# Reading a nanobody interface on a Fibrobacter GIY-YIG protein

The target is a GIY-YIG domain-containing protein from Fibrobacter, and the sequence shown may be a single domain of it. The binder, a nanobody, sits at a site made of target strands and their neighbouring helices and loops.

Target sequence: MPHFVYMLRCAGNRIYTGYAVDVEARFEQHKSGKGAKFTKAFPPQCILRQFELNSHEEALRLEARIKKLPRPQKEMLAAGDEALAAELLAGLGETLEESRARKRREKRKNITSHDD

Starting nanobody: QVQLQESGGGLVQPGSSLRLSCAASGFKFKYYAMHWVRQAPGKGPEWVSIIEGLEKTTNYATSVKGRFSISRDNPSKTLYLQMNSLRPEDSAVYYCARYHFAYRPGGGYLPGFGYRGQGTQVTVSS

Predicted structure:
Amino acid sequence: MPHFVYMLRCAGNRIYTGYAVDVEARFEQHKSGKGAKFTKAFPPQCILRQFELNSHEEALRLEARIKKLPRPQKEMLAAGDEALAAELLAGLGETLEESRARKRREKRKNITSHDD
Amino acid sequence: QVQLQESGGGLVQPGSSLRLSCAASGFKFKYYAMHWVRQAPGKGPEWVSIIEGLEKTTNYATSVKGRFSISRDNPSKTLYLQMNSLRPEDSAVYYCARYHFAYRPGGGYLPGFGYRGQGTQVTVSS
Repeated sequence: MPHFVYMLRCAGNRIYTGYAVDVEARFEQHKSGKGAKFTKAFPPQCILRQFELNSHEEALRLEARIKKLPRPQKEMLAAGDEALAAELLAGLGETLEESRARKRREKRKNITSHDD
Repeated sequence: QVQLQESGGGLVQPGSSLRLSCAASGFKFKYYAMHWVRQAPGKGPEWVSIIEGLEKTTNYATSVKGRFSISRDNPSKTLYLQMNSLRPEDSAVYYCARYHFAYRPGGGYLPGFGYRGQGTQVTVSS
């Protein structure tokens, strides 16, 4: 079963990030006003980028990571920045202990940035 | 069933112009942002330009901004790249792409272009 994270351009030059098993079908739901509160307020205009993940858990992790990006980084990711994509995909399948060790290393480098 | 086919490349002199085309099928073309990427021999892929679906908003790599123009015709499912003032460093195989990042068994997550065609060769030689 495919698991997608997708990024949309929406009205007012906004970016929406979501999860679906069928991105085109979900896009049509957003267009018809049957999607999310955000896309009811800011109608979708195109699919900027999508990511096919191996599991639901990995997809949820990636979705959360993308949603927390500052706007300039969301624009870079949507435009196809490969280095940023690789960074966000790093460690999606790692164990809890592996994640903690990586975060201790990243804390010293101040690599991650979060919106708000 | 996603298919992309590039055409319009060739051998030209510096300062010349070329227009590349990309025929798309197997997906709802107008829903997707589309890209041009290029790859010179012995180098990694280089992103060139994006055009968004319905609003047709565009952006470009700094190396081509002002010289290249991306466009699309949604009814005919065709993507274009107008290349002006060509330079030897523009020589590459050019691909149109729809970004789709996927897990590959044995390869992990593979960043980059997702779906693309076979490419079209552009050679700028003095």

Every structure and effect described here comes from computed predictions, not measurements. Numbering runs sequentially along each chain rather than following an antibody scheme. Each step makes one replacement in the reference, meaning the best design so far.

## Step 1: H100R

Binder H100, in CDR3, lies against target F4 and E52 and hydrogen-bonds to target Q50 and E52. How does arginine fare beside this acidic residue?

Result: The variant is predicted to bind more weakly, so H100 stays. R100 makes a salt bridge with target E52 but loses the histidine's other contacts. The charge pair apparently cannot make up for a poorer fit.

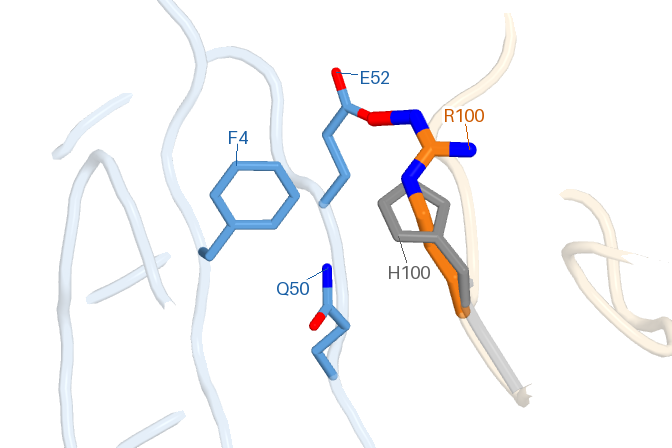
H100R near target F4, Q50 and E52, with the old side chain gray, the new one orange and target residues blue. Each close-up shows one of several predicted models, with close polar atoms joined by dashes; some don't hold up in repeat predictions, and the text doesn't count them.

## Step 2: F27R

Binder F27, in CDR1, only grazes target E24. What does a positive charge do here?

Result: This is a predicted loss, and the reference stands. R27 is still scarcely in contact with E24, although binder P105 now meets target N54. The contacts do not explain the loss; the ring may help support CDR1 itself.

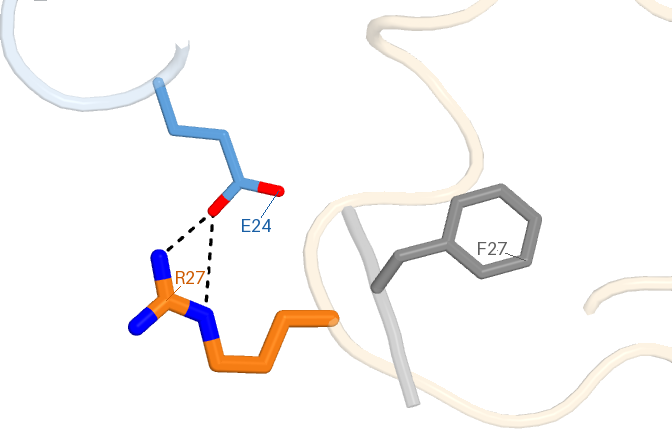
F27R beside target E24.

## Step 3: H100M

Methionine cannot reproduce the hydrogen bonds from binder H100 to target Q50 and E52. What follows when it takes that position?

Result: The replacement is predicted to be harmless, but offers no gain and is not kept. M100 rests against target F4, Q50 and E52, while binder Y31 loses touch with target K31. Close packing seems able to stand in for the hydrogen bonds.

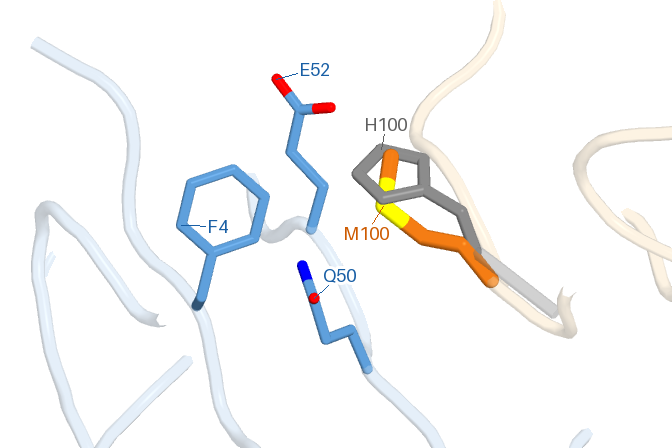
H100M with target F4, Q50 and E52.

## Step 4: F101D

In CDR3, binder F101 contacts target F51 and L89, and its backbone hydrogen-bonds to that of target Q50 and E52. What happens when a small acid replaces the ring?

Result: F101D is predicted to strengthen binding and joins the reference. D101 keeps the backbone bonds and the F51 contact, gives up L89 and forms a salt bridge with target R49. Binder Y109 also reaches target A85. Pairing with the arginine probably outweighs the lost hydrophobic contact.

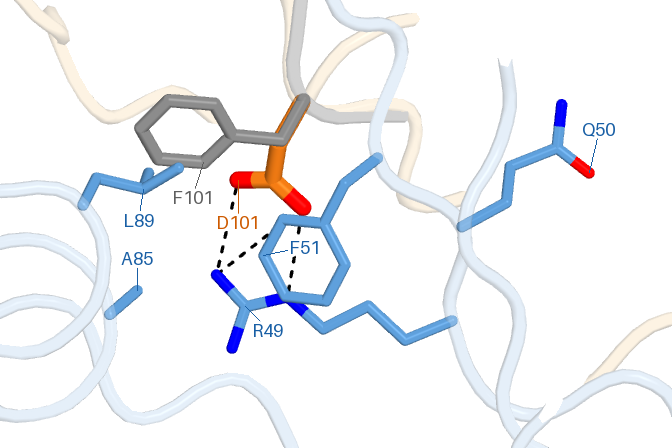
F101D among target R49, Q50, F51, A85 and L89.

## Step 5: F27Y

Binder F27 sits at the fringe of the interface, just brushing target E24. Does adding a hydroxyl to its ring matter?

Result: Predicted binding is essentially unchanged, and F27 remains. Y27 has the same marginal contact. Since tyrosine is tolerated and arginine is not, this position may need an aromatic ring for the nanobody's own structure.

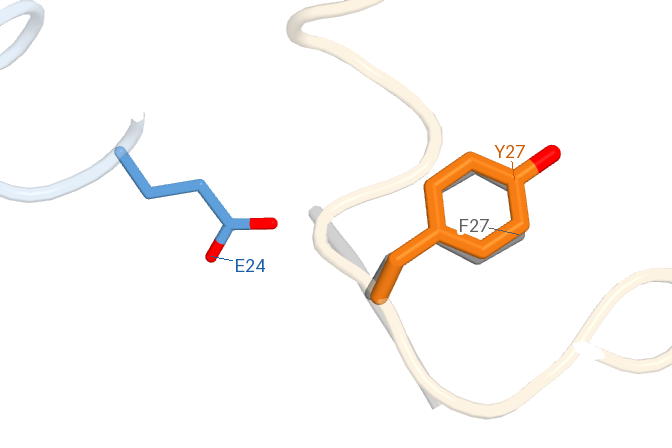
F27Y next to target E24.

## Step 6: Y31W

Binder Y31, in CDR1, leans on target helix residues F27, E28 and K31. It hydrogen-bonds to target E28 and, backbone to backbone, to target I47. How does a larger ring fare?

Result: Y31W is predicted to be harmless, with no advantage, and is set aside. W31 retains target F27, K31 and the I47 bond, trading E28 for E24. Binder L54 loses its contacts with target Q45. Either ring seems to cover the helix adequately.

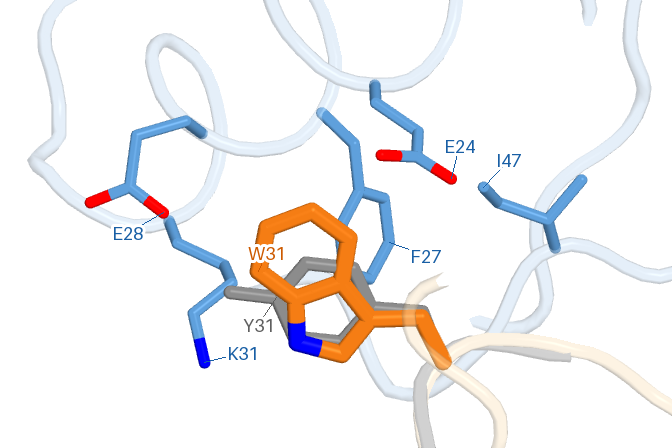
Y31W with target E24, F27, E28, K31 and I47.

## Step 7: Y103F

In the reference, binder Y103 of CDR3 touches target L53 and shares a backbone hydrogen bond with target E52. What is the effect of removing its hydroxyl?

Result: The predicted effect is neutral, so Y103 stays. F103 loses those contacts and lies against target N54. Binder Y109 leaves target A85 and A86 for L53, and hydrogen-bonds to target E58 and the N54 backbone. These exchanges appear to balance.

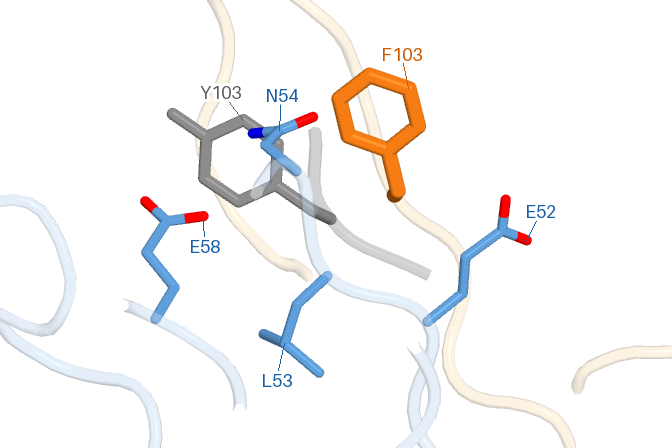
Y103F near target E52, L53, N54 and E58.

## Step 8: E52D

The binder's own E52, in CDR2, forms a salt bridge with target R9 and fits against target R9, C46 and L48. What happens with the same charge on a shorter side chain?

Result: The predicted loss is large, and glutamate is retained. D52 keeps the salt bridge and the C46 contact but no longer packs against R9 or L48. Binder L54 loses its backbone bond to target Q45, and binder E55 loses contact with Q45. Charge alone seems insufficient; glutamate's reach probably helps seat CDR2.

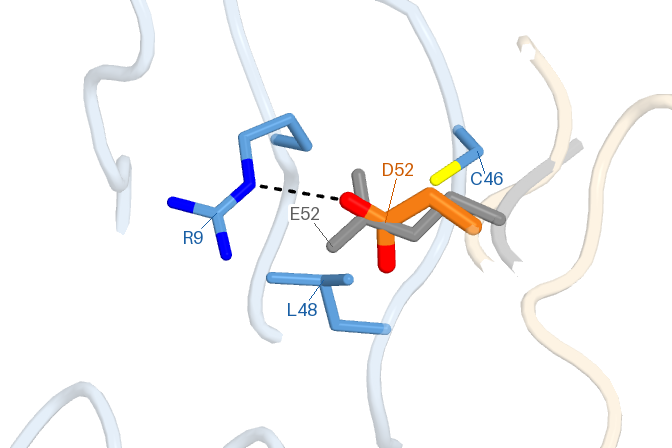
Binder E52D beside target R9, C46 and L48.

## Step 9: E55L

Binder E55, also in CDR2, rests on target Q45. How does a hydrophobic leucine compare?

Result: E55L is predicted to be harmless, though not helpful, and the reference holds. L55 touches Q45 as well, suggesting that this contact does not depend on charge.

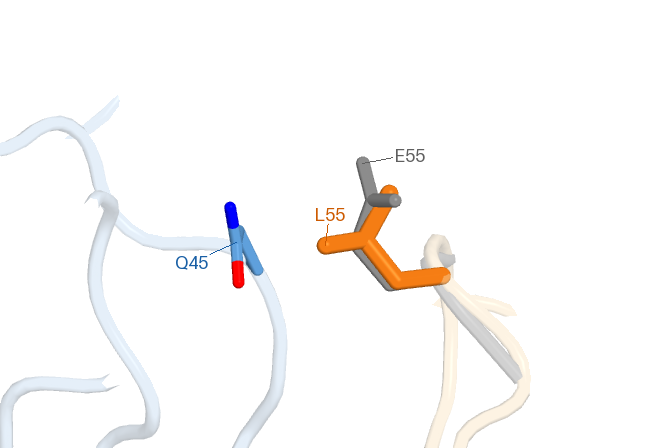
E55L next to target Q45.

## Step 10: H100V

Binder H100 still contacts target F4, Q50 and E52, now with D101 as its neighbour. What does a short, branched valine do here?

Result: Predicted binding stays about level, and H100 is kept. V100 packs only against target Q50. Binder Y99 gains a backbone hydrogen bond to Q50, while binder L54 parts from target Q45. The new bond may offset the losses. Both tolerated replacements here keep contact with Q50, which arginine does not.

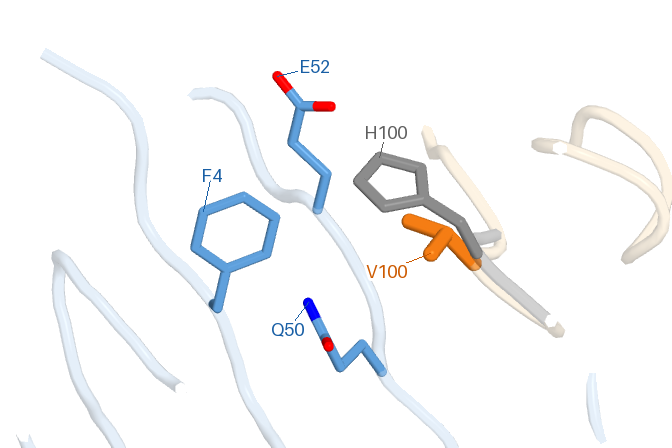
H100V among target F4, Q50 and E52.

## Step 11: Y103T

Binder Y103 offers a backbone bond to target E52 and packing against target L53. What if small, polar threonine takes its place?

Result: There is no clear predicted gain or loss, and the reference is unchanged. T103 preserves the backbone bond and exchanges the L53 contact for a hydrogen bond to target N54. A ring appears to be optional here.

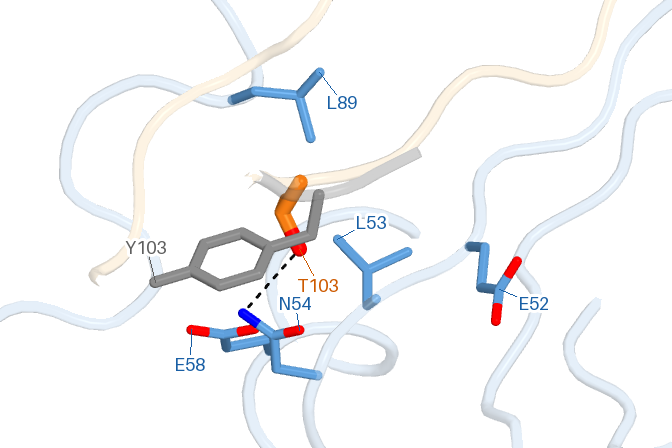
Y103T with target E52, L53, N54, E58 and L89.

## Step 12: Y32L

Binder Y32, in CDR1, touches both target E24 in a helix and target I47 in a strand, and hydrogen-bonds to E24. How does leucine fare between them?

Result: Y32L is predicted to weaken binding greatly and is dropped. L32 keeps I47 but loses E24 entirely, and the backbone bond from binder L54 to target Q45 disappears. That bond also goes in harmless variants, so the likelier cause is leucine's lack of the reach and hydroxyl needed to engage E24.

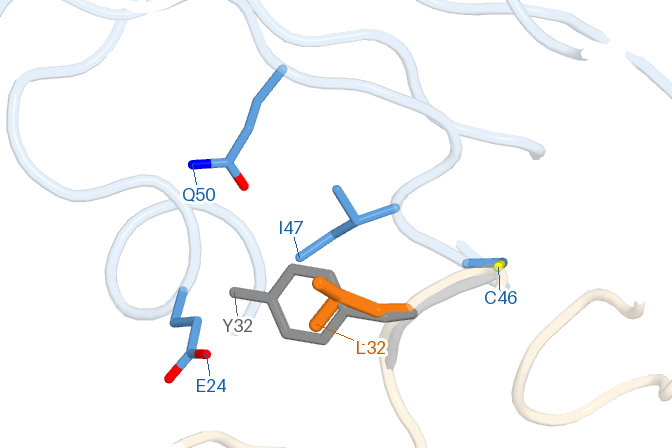
Y32L near target E24, C46, I47 and Q50.

## Step 13: Y31S

The ring of binder Y31 covers target F27, E28 and K31, with a hydrogen bond to E28. Serine has a hydroxyl but no ring. How does it compare?

Result: This replacement is predicted to be harmful, so Y31 stays. S31 holds target F27 and the backbone bond to target I47, but loses E28 and K31. Binder L54 also leaves target Q45, as it does with the harmless Y31W. Reduced coverage of the helix is therefore the more plausible explanation.

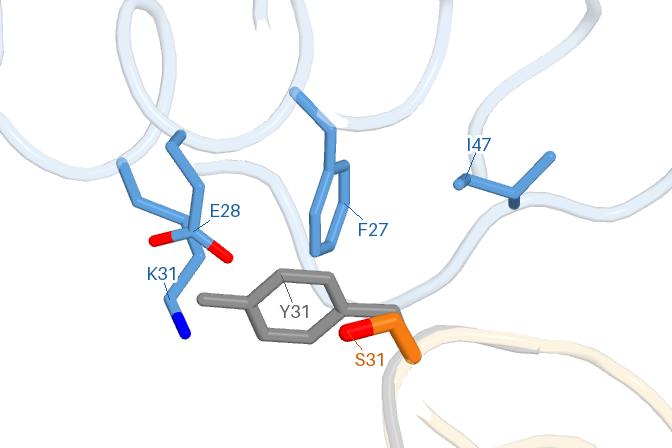
Y31S beside target F27, E28, K31 and I47.

## Step 14: Y109T

Binder Y109, in CDR3, lies across a hydrophobic patch of target A85, A86 and L89. What comes of shrinking it to threonine?

Result: The variant is predicted to bind about as tightly as the reference and is not adopted. T109 touches only L89, which suggests that the alanine contacts contribute little.

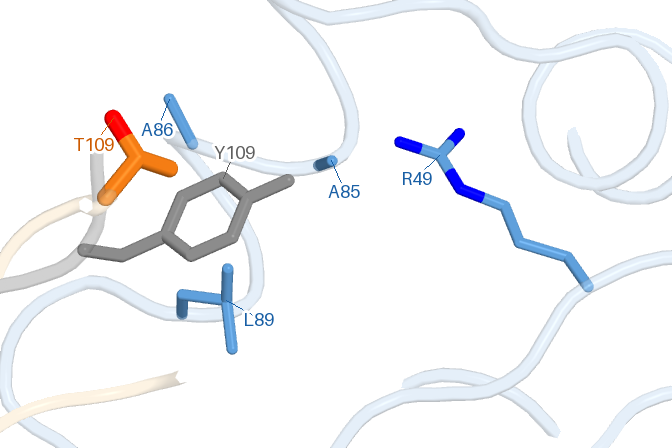
Y109T with target R49, A85, A86 and L89.

## Step 15: Y99L

In the reference, binder Y99 of CDR3 sits against target loop residue G80 and hydrogen-bonds to its backbone. What does a smaller, nonpolar leucine do?

Result: The variant is predicted to bind more tightly and becomes the reference. L99 loses the hydrogen bond but stays against G80 and adds contact with target R49, the partner of binder D101. Leucine may fit better along the arginine's hydrocarbon stem, though it is not tested without D101.

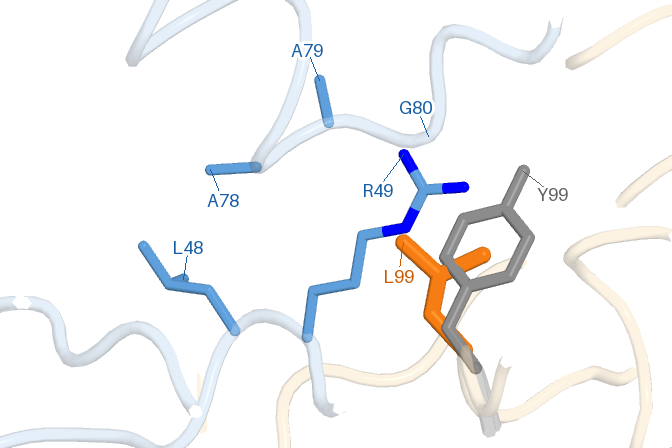
Y99L among target L48, R49, A78, A79 and G80.

## The design with Y99L+F101D

The best design overall carries Y99L+F101D and is predicted to bind far more tightly than the start. Its interface is modelled with confidence, but whether it really binds is unknown.

Final sequence: QVQLQESGGGLVQPGSSLRLSCAASGFKFKYYAMHWVRQAPGKGPEWVSIIEGLEKTTNYATSVKGRFSISRDNPSKTLYLQMNSLRPEDSAVYYCARLHDAYRPGGGYLPGFGYRGQGTQVTVSS

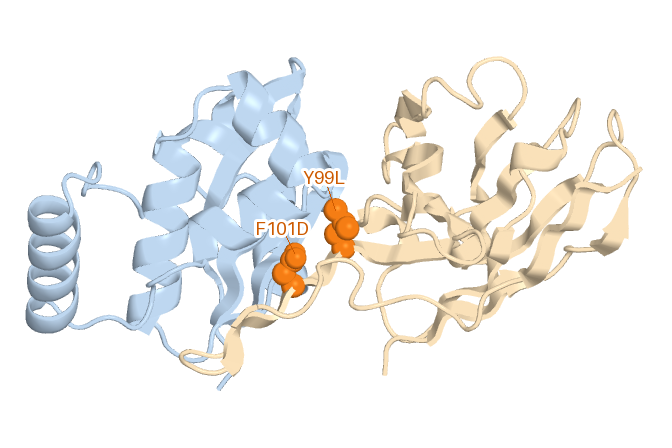
The whole final complex, with the target pale blue, the binder pale orange and the Y99L+F101D side chains as orange spheres.

## What this target wants from a binder

The predictions favor backbone pairing along the target's strand residues: binder Y31 and A33 with target I47, and binder D101 with target Q50 and E52. Around target R49, they prefer aspartate at binder position 101 and leucine at 99 to the starting aromatics.

They also favor a large aromatic at binder position 31 to cover the target helix, tyrosine at 32 to reach target E24, and glutamate at 52 to fit against target R9, C46 and L48. Binder position 27 does best with an aromatic ring despite its minimal contact.

Other binder positions are more permissive: 55 accepts leucine, 100 methionine or valine, 103 phenylalanine or threonine, and 109 threonine, each without predicted gain. The replacements to avoid are the shortening ones at the CDR1 and CDR2 anchors, above all Y32L and E52D but also Y31S, along with arginine at binder 27 or 100, even though a target acid lies near each.